How does a protein grip a surface where charged groups surround only a little exposed hydrocarbon? This site on a bacterial ribonuclease P protein component is rich in arginine and lysine, whose tips favor acids and hydrogen-bond partners while their stems can rest against nonpolar groups. It also exposes a strand, with backbone available for pairing.

The target sequence is: MREYSFPKSHRIKKRRDYIELSKSGNRIQDRYFIVLYKKNQLLGSRLGITVSKKVGGAVNRNRLKRIIREAYRLNRKHLTEHIDINIIVKKLASNIQFEIVLPSLKTILDRACEKK

The starting binder is a nanobody: EVQLQASGGGLVQAGGSLRLSCAASGRTSDIFIFAWFRQAPGKEREFVTAIILDDGTTSYTDSVKGRFTISRDNAKNTVYLEMNSLKPEDTAVYYCATSNYYVEDLYRRAKLYKYWGQGTQVTVSS

Predicted starting complex, target first:
């Protein structure tokens, strides 16, 4: 289904957009992730994923990005708002598996779309 | 799926001390933040203190700063509230609560906590 694809328009690409989220975005944390988000005025939500070198080597960082994109893609259809989202992976999530990422992100994304 | 057991309440004279405990059992691997709330007769439940289990960051409502200390024992999935210099206005039922996530602007709101203990009575006589 096309609703599960991940085209470039669904990604935060510009450094200034990451910086804007860091300065003025809303913040949610759980054990594994720090999630910065802010409503946008675009045609859909956009995803950024931050995995620093302290979390692991390049192969593991790419694995983490792949499973987070997959979990986001599966949850995207439930988003009730258009938001820019940066998911920052904590060091203790270095070995996290998809089975944990999926429900963790669902909970966070549901909260991010709710009013205060 | 998470059960919380609060204990350690009692009757104490003003100026006295008590230590409350809140032990978590069940599916505890996801717990991220613990909080203590209290409810005096005729009043709404109010935030007292919280601790983030990951890094030990704490927060306190102004009326208890310097008198109350929250701490954790991650090996036992237990948090403690040391209450010193108790005042009659501290009289309340004390509840522990927990959540698997932290929302920076909203963590003092009771509605963001999914799991709650039964409460333990603290009575401070003048």
């Amino acid at each position: 289904m096309r609703e599960y694809s991940f085209p470039k328009s669904h990604r935060i690409k510009k450094r200034r957009d990451y910086i804007e989220l860091s300065k003025s975005g809303n913040r949610i944390q759980d054990r594994y992730f720090i999630v910065l988000y802010k409503k946008n005025q675009l045609l859909g939500s956009r995803l950024g994923i931050t995995v620093s070198k302290k979390v692991g080597g390049a192969v593991n960082r790419n694995r983490l990005k792949r499973i987070i994109r997959e979990a986001y893609r599966l949850n995207r259809k439930h988003l009730t708002e258009h938001i820019d989202i940066n998911i920052i992976v904590k060091k203790l999530a270095s070995n996290i598996q998809f089975e944990i990422v999926l429900p963790s992100l669902k909970t966070i994304l549901d909260r991010a779309c709710e009013k205060k | 799926e998470v059960q919380l057991q609060a204990s350690g309440g009692g009757l104490v004279q003003a100026g006295g001390s008590l230590r409350l405990s809140c032990a978590a059992s069940g599916r505890t691997s996801d717990i991220f933040i613990f909080a203590w709330f209290r409810q005096a007769p005729g009043k709404e439940r109010e935030f007292v203190t919280a601790i983030i289990l990951d890094d030990g960051t704490t927060s306190y409502t102004d009326s208890v700063k310097g008198r109350f200390t929250i701490s954790r024992d991650n090996a036992k999935n237990t948090v403690y509230l040391e209450m010193n210099s108790l005042k009659p206005e501290d009289t309340a039922v004390y509840y522990c609560a927990t959540s698997n996530y932290y929302v920076e602007d909203l963590y003092r709101r009771a509605k963001l906590y999914k799991y709650w203990g039964q409460g333990t009575q603290v009575t401070v006589s003048s």

Residues are numbered sequentially along each chain, not by an antibody scheme. Every structure and every verdict on binding here comes from computation, not measurement.

At the start, the binder's CDR3 pairs with the target strand, backbone to backbone, through Y102 and E104. Neighboring binder residues reach the target's helix and tail, while CDR1 lies against the target's Q29 to R31. Each variant is built on and compared with the template, meaning the best design so far.

The binder's D54, in CDR2, only grazes the target's K90 and L92. Does D54Y make a better or a worse binder? A far worse one, by prediction. The tyrosine finds no stable partner, and the binder's V103 loses the target's R111, although binder E104 gains a salt bridge to target R27. A small acid probably suits this positively charged neighborhood better than a bulky neutral ring.

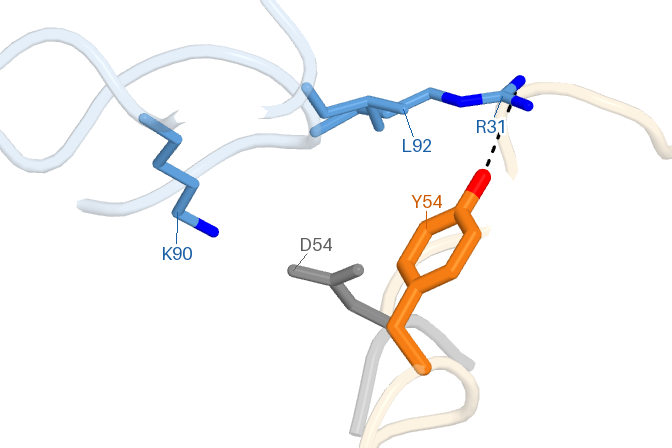
D54Y is shown near the target's R31, K90 and L92, with the old side chain gray, the new one orange and target residues blue. In every panel, a dashed line is a polar contact in that particular model; the text counts only contacts that most of the models share.

The binder's D30, in CDR1, brushes the target's Y32, and its L106, in CDR3, rests on the target's K116. Does D30I+L106F increase binding, decrease it or leave it unchanged? Predicted binding decreases. The isoleucine makes no lasting contact. The phenylalanine still lies against K116, but the salt bridge from binder D105 to that lysine disappears. That loss may matter, though either edit could be responsible.

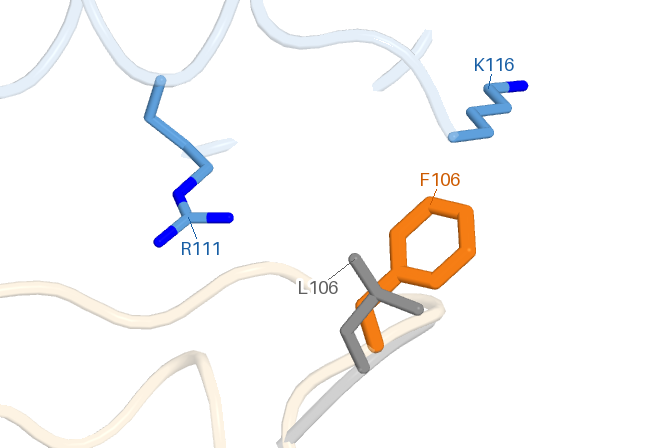
L106F is shown with the target's R111 and K116.

In CDR1, the binder's F32 spreads across the target's Q29, D30 and R31. Is F32L+L106I, which also replaces the leucine against target K116, tighter or looser than the template? Much looser, in the model. L32 no longer reaches R31, and I106 leaves K116 and merely skims the target's R111. Binder Y101 and V103 also lose target I28 and R111, respectively. Both edits keep hydrophobic character, so shape seems to count, but their effects cannot be separated.

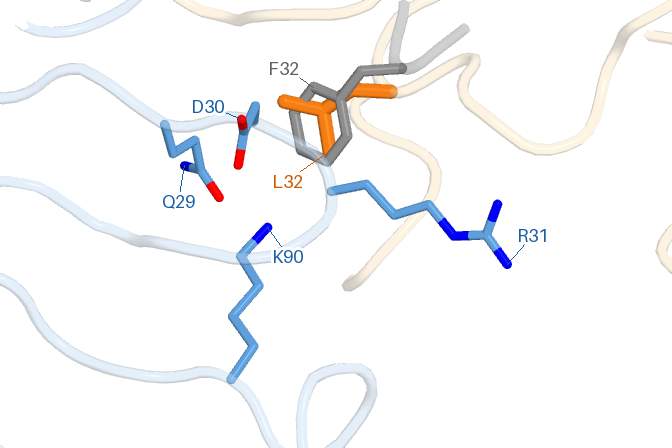
F32L is shown with the target's Q29, D30, R31 and K90.

Does L106Q alone, putting an amide where the binder's leucine leans on target K116, leave binding intact? No, it is predicted to impair it. The glutamine hydrogen-bonds to the target's R111, but binder V103 loses its packing there and binder D105 loses its salt bridge. The new bond apparently cannot replace a leucine that fits against the lysine and may steady the surrounding loop.

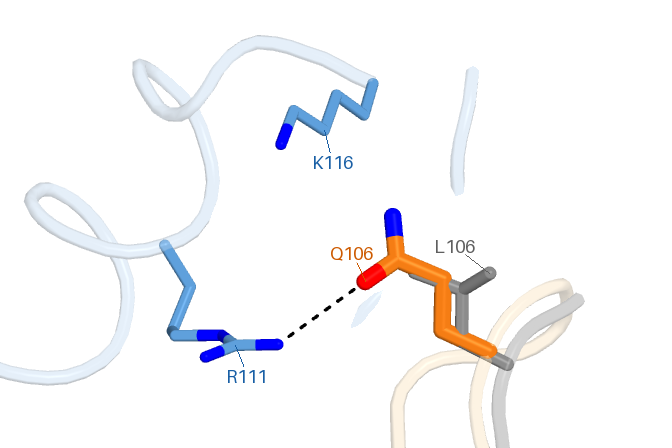
L106Q is shown with the target's R111 and K116.

Would F32N, exchanging the binder's ring over target Q29, D30 and R31 for a small amide, give a better or a worse binder? The prediction is far worse. Asparagine packs against D30 alone. Binder Y102 and E104 gain hydrogen bonds to target Q29, but the V103 contact with target R111 and the D105 salt bridge are lost. This patch seems to need a broad side chain, polar though it is.

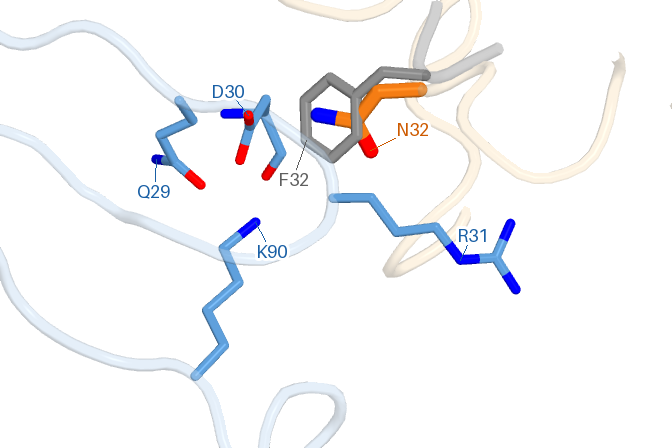
F32N is shown with the target's Q29, D30, R31 and K90.

Two CDR3 residues of the binder make only glancing contact, N100 with target D30 and R31, and L112 with target R111. Which way does N100S+L112I move binding? Computed binding increases, and this variant becomes the template. Both new residues remain peripheral, with serine also brushing target T107. Elsewhere, binder D54 forms a salt bridge with target R31, while binder K111 comes near the like-charged target R111. The loops may settle differently, but the contacts do not show which edit helps.

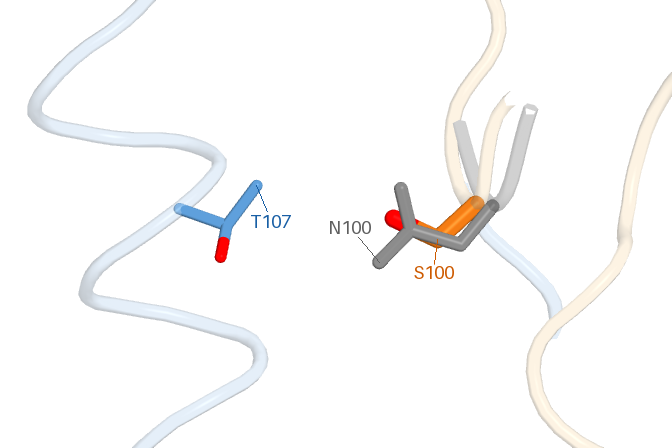
N100S is shown with the target's T107.

The binder's Y101, in CDR3, lies against the target's I28, T107 and R111, and its F32 still covers target Q29 to R31. Is F32L+Y101I tighter or looser? It is modelled as looser. L32 again falls short of R31, and I101 holds only I28. The backbone hydrogen bond from binder I31 to target R31 also goes, despite new contacts with target R27 and K90. Reduced coverage is a plausible cause, though this pair cannot tell us which edit is costly.

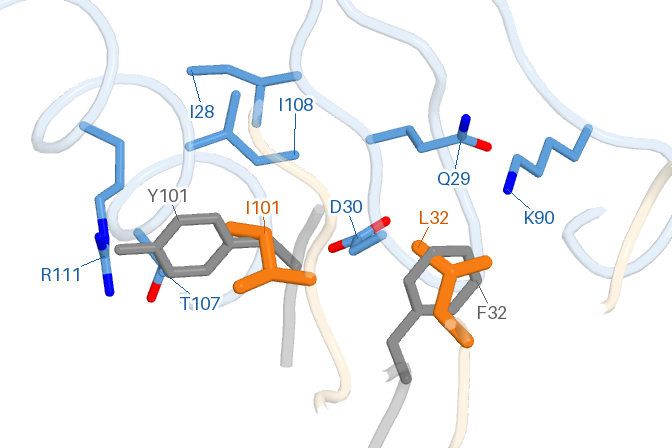
Y101I and F32L are shown with the target's I28, Q29, D30, K90, T107 and R111.

The binder's D105, in CDR3, forms a salt bridge with target K116. Does binding survive D105Y intact? No, predicted binding suffers badly. The tyrosine is busy, packing against the target's N26 and K116 and hydrogen-bonding to its Y37 and the backbone of its R111. Yet the charge pair is gone, as are the links from binder I31 and D54 to target R31 and from binder Y101 to target I28. The ring may be pulling the binder out of its former seat.

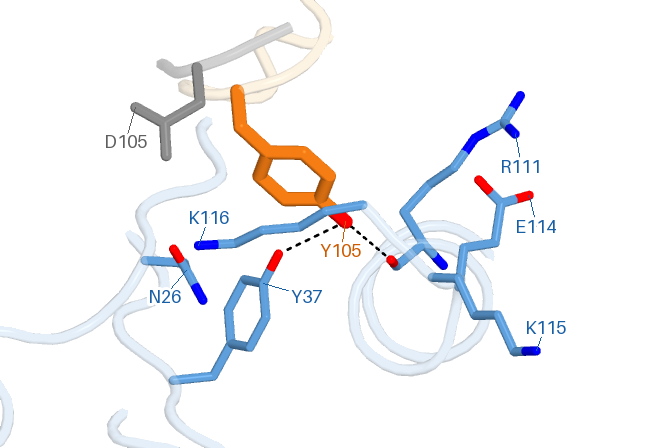
D105Y is shown with the target's N26, Y37, R111 and K116.

F32Y adds a hydroxyl to the binder's ring over target Q29, D30 and R31. Is the result a better or a worse binder? Better, by prediction, and it becomes the template. Tyrosine keeps all that packing and adds hydrogen bonds to the target's Q29 and K90. It probably succeeds by preserving the broad face that leucine and asparagine lack while offering a polar tip to polar neighbors.

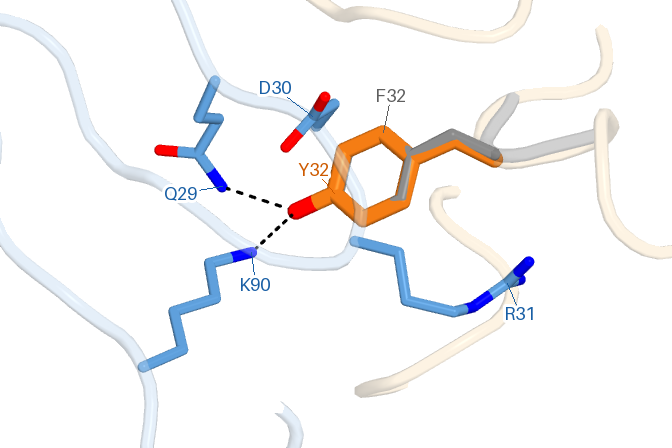
F32Y is shown with the target's Q29, D30, R31 and K90.

On this template, binder D105 still pairs with target K116. Does D105Y now raise binding, lower it or leave it unchanged? Computed binding falls sharply once more. The tyrosine touches K116 and hydrogen-bonds to target Y37, while binder Y101 and V103 lose their packing on target I28 and R111. Binder D54 switches from target R31 to K90. A similar result on two templates suggests that the small acid is worth more here than the ring's contacts.

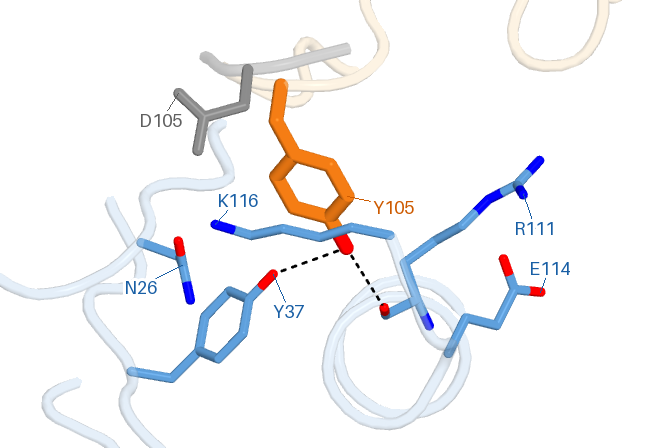
D105Y is shown with the target's N26, Y37, R111 and K116.

The binder's K111, in CDR3, hydrogen-bonds to the backbone of target K116. Is the K111R variant tighter or looser? Neither, as its predicted affinity about matches the template's, and the edit is not kept. The arginine preserves that bond and sits near the target's own R111. Both side chains are long, positive hydrogen-bond donors, which may explain why they serve equally.

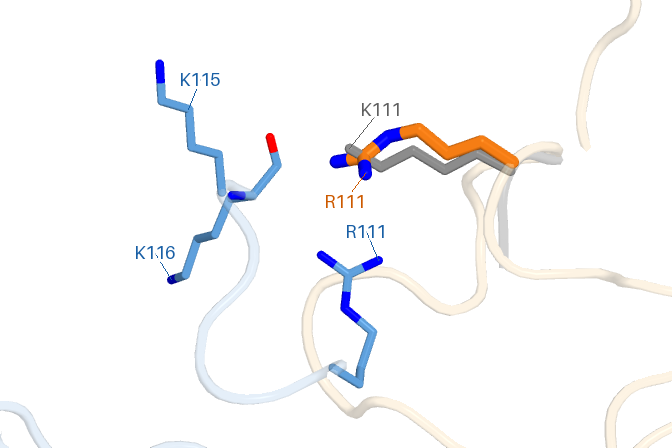
The binder's K111R is shown with the target's R111, K115 and K116.

Does Y101I on its own, replacing the binder's ring against target I28, T107 and R111, leave binding intact? Yes, and it is predicted to improve it, so this variant becomes the template. Isoleucine keeps all of those partners. Binder D105 now packs against target K116, and binder K111 reaches the backbone of target K115. A compact hydrophobe may fit between strand and helix more comfortably. The earlier setback with F32L+Y101I could therefore reflect the leucine, or a dependence of I101 on what occupies position 32.

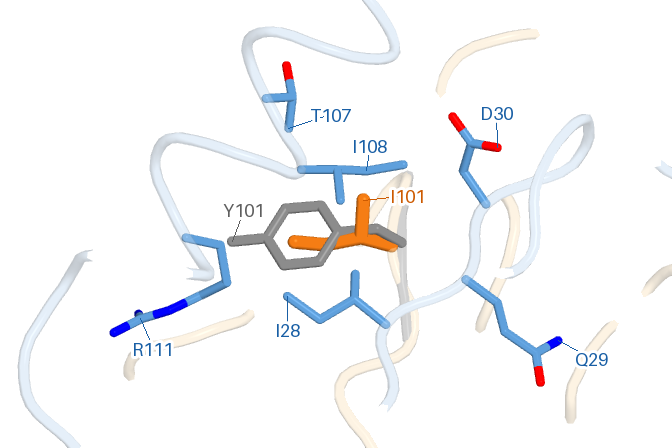
Y101I is shown with the target's I28, T107 and R111.

With binder L106 still resting on target K116, does L106N give a better or a worse binder? The model says worse. Asparagine scarcely reaches the lysine, binder D105 stops packing against it, and binder K111 loses its bonds to the target's K115 and K116 backbone. As with glutamine, a polar amide seems a poor substitute for leucine in holding the target's tail.

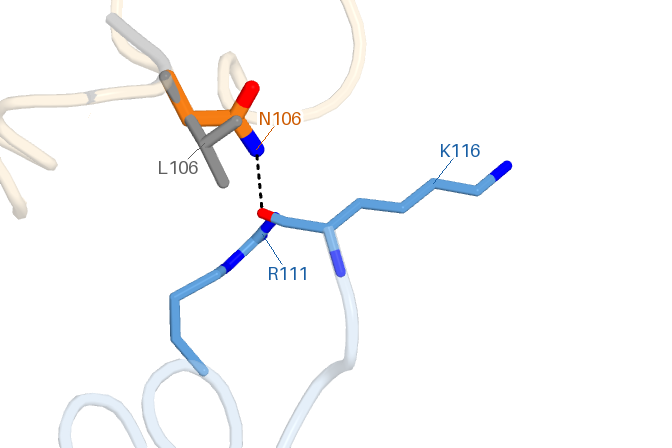
L106N is shown with the target's R111 and K116.

The binder's D54 now makes a salt bridge with target R31. Is binding increased, decreased or unchanged by D54L? Decreased, by prediction. Leucine only brushes the target's L92, and binder K111 loses its bonds to the target's tail. Together with D54Y, this suggests that negative charge is useful here, whether or not a steady salt bridge forms.

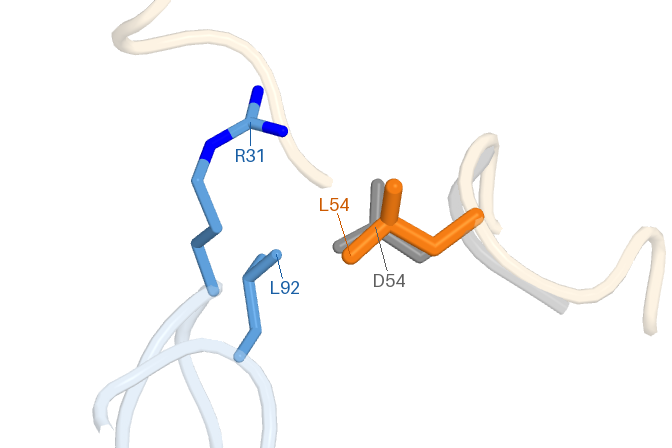
D54L is shown with the target's R31 and L92.

The binder's S100 lies lightly against target Q29, D30, R31 and T107. Does S100T make it tighter or looser? Neither, since modelled affinity stays about the same, and the template keeps serine. Threonine skims the same residues, while the binder's D30 gains packing and a hydrogen bond with the target's Y32. There seems to be room for an extra methyl group but little reward for it.

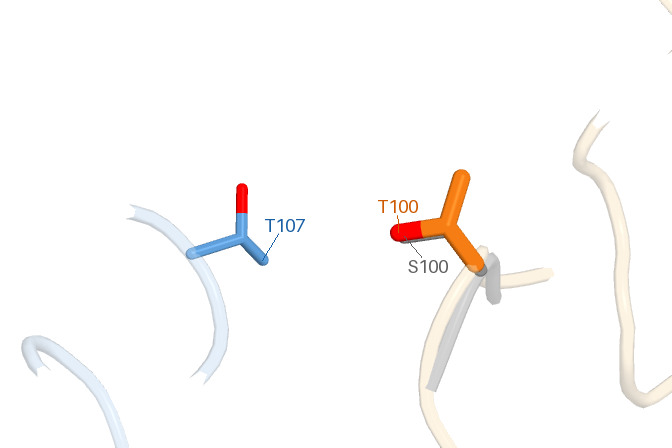
S100T is shown with the target's T107.

The binder's Y102, in CDR3, pairs its backbone with target Q29 and also packs against that residue. Does Y102R leave binding intact? No, predicted binding is severely impaired. Arginine keeps both interactions, so the local contacts do not explain the drop. Farther away, binder I31 and D54 lose their links to target R31, with D54 turning to K90. Added positive charge facing an already basic site may shift the binder, or the ring may have been supporting CDR3.

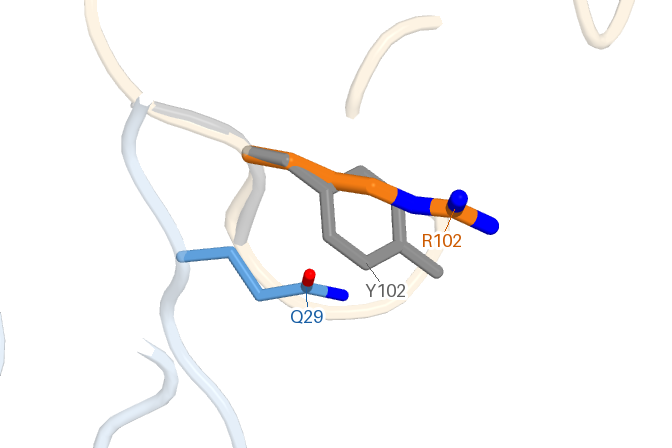
Y102R is shown with the target's Q29.

The best design carries F32Y+N100S+Y101I+L112I and is predicted to bind far better than the starting nanobody, with a confidently modelled interface.

Its sequence is: EVQLQASGGGLVQAGGSLRLSCAASGRTSDIYIFAWFRQAPGKEREFVTAIILDDGTTSYTDSVKGRFTISRDNAKNTVYLEMNSLKPEDTAVYYCATSSIYVEDLYRRAKIYKYWGQGTQVTVSS

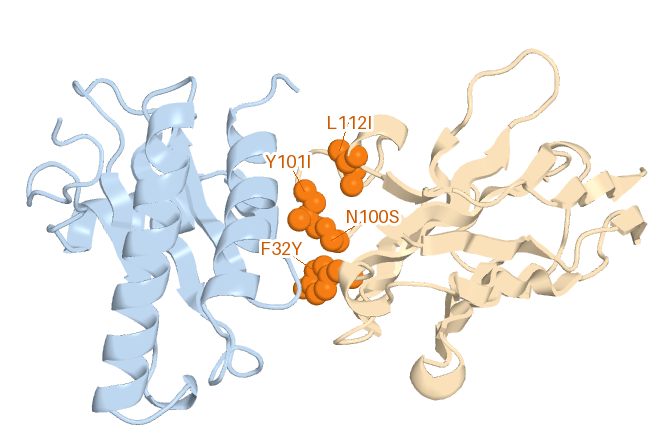
The final complex is shown with the target pale blue, the binder pale orange and the side chains that differ from the start as orange spheres.

The predictions favor a binder that pairs with the target strand at R27 and Q29, through the backbone of binder positions 104 and 102, and packs on both sides of it. On one side, tyrosine at binder position 32 covers target Q29 to R31 and hydrogen-bonds to Q29 and K90. On the other, compact hydrophobes at binder positions 101 and 103 meet target I28 and R111. Aspartates at binder positions 54 and 105 answer target R31 and K116, while leucine at 106 and lysine or arginine at 111 hold the target's tail. Serine and threonine do equally well at binder position 100, although the computed benefit of serine was seen only together with L112I.

The same predictions argue against shrinking the binder's ring at 32, trading either of those aspartates for a bulky neutral group, placing an amide at 106, or replacing the tyrosine at 102 with arginine. They also caution against judging an edit by its new contacts alone, because these often arrive with losses elsewhere in the interface.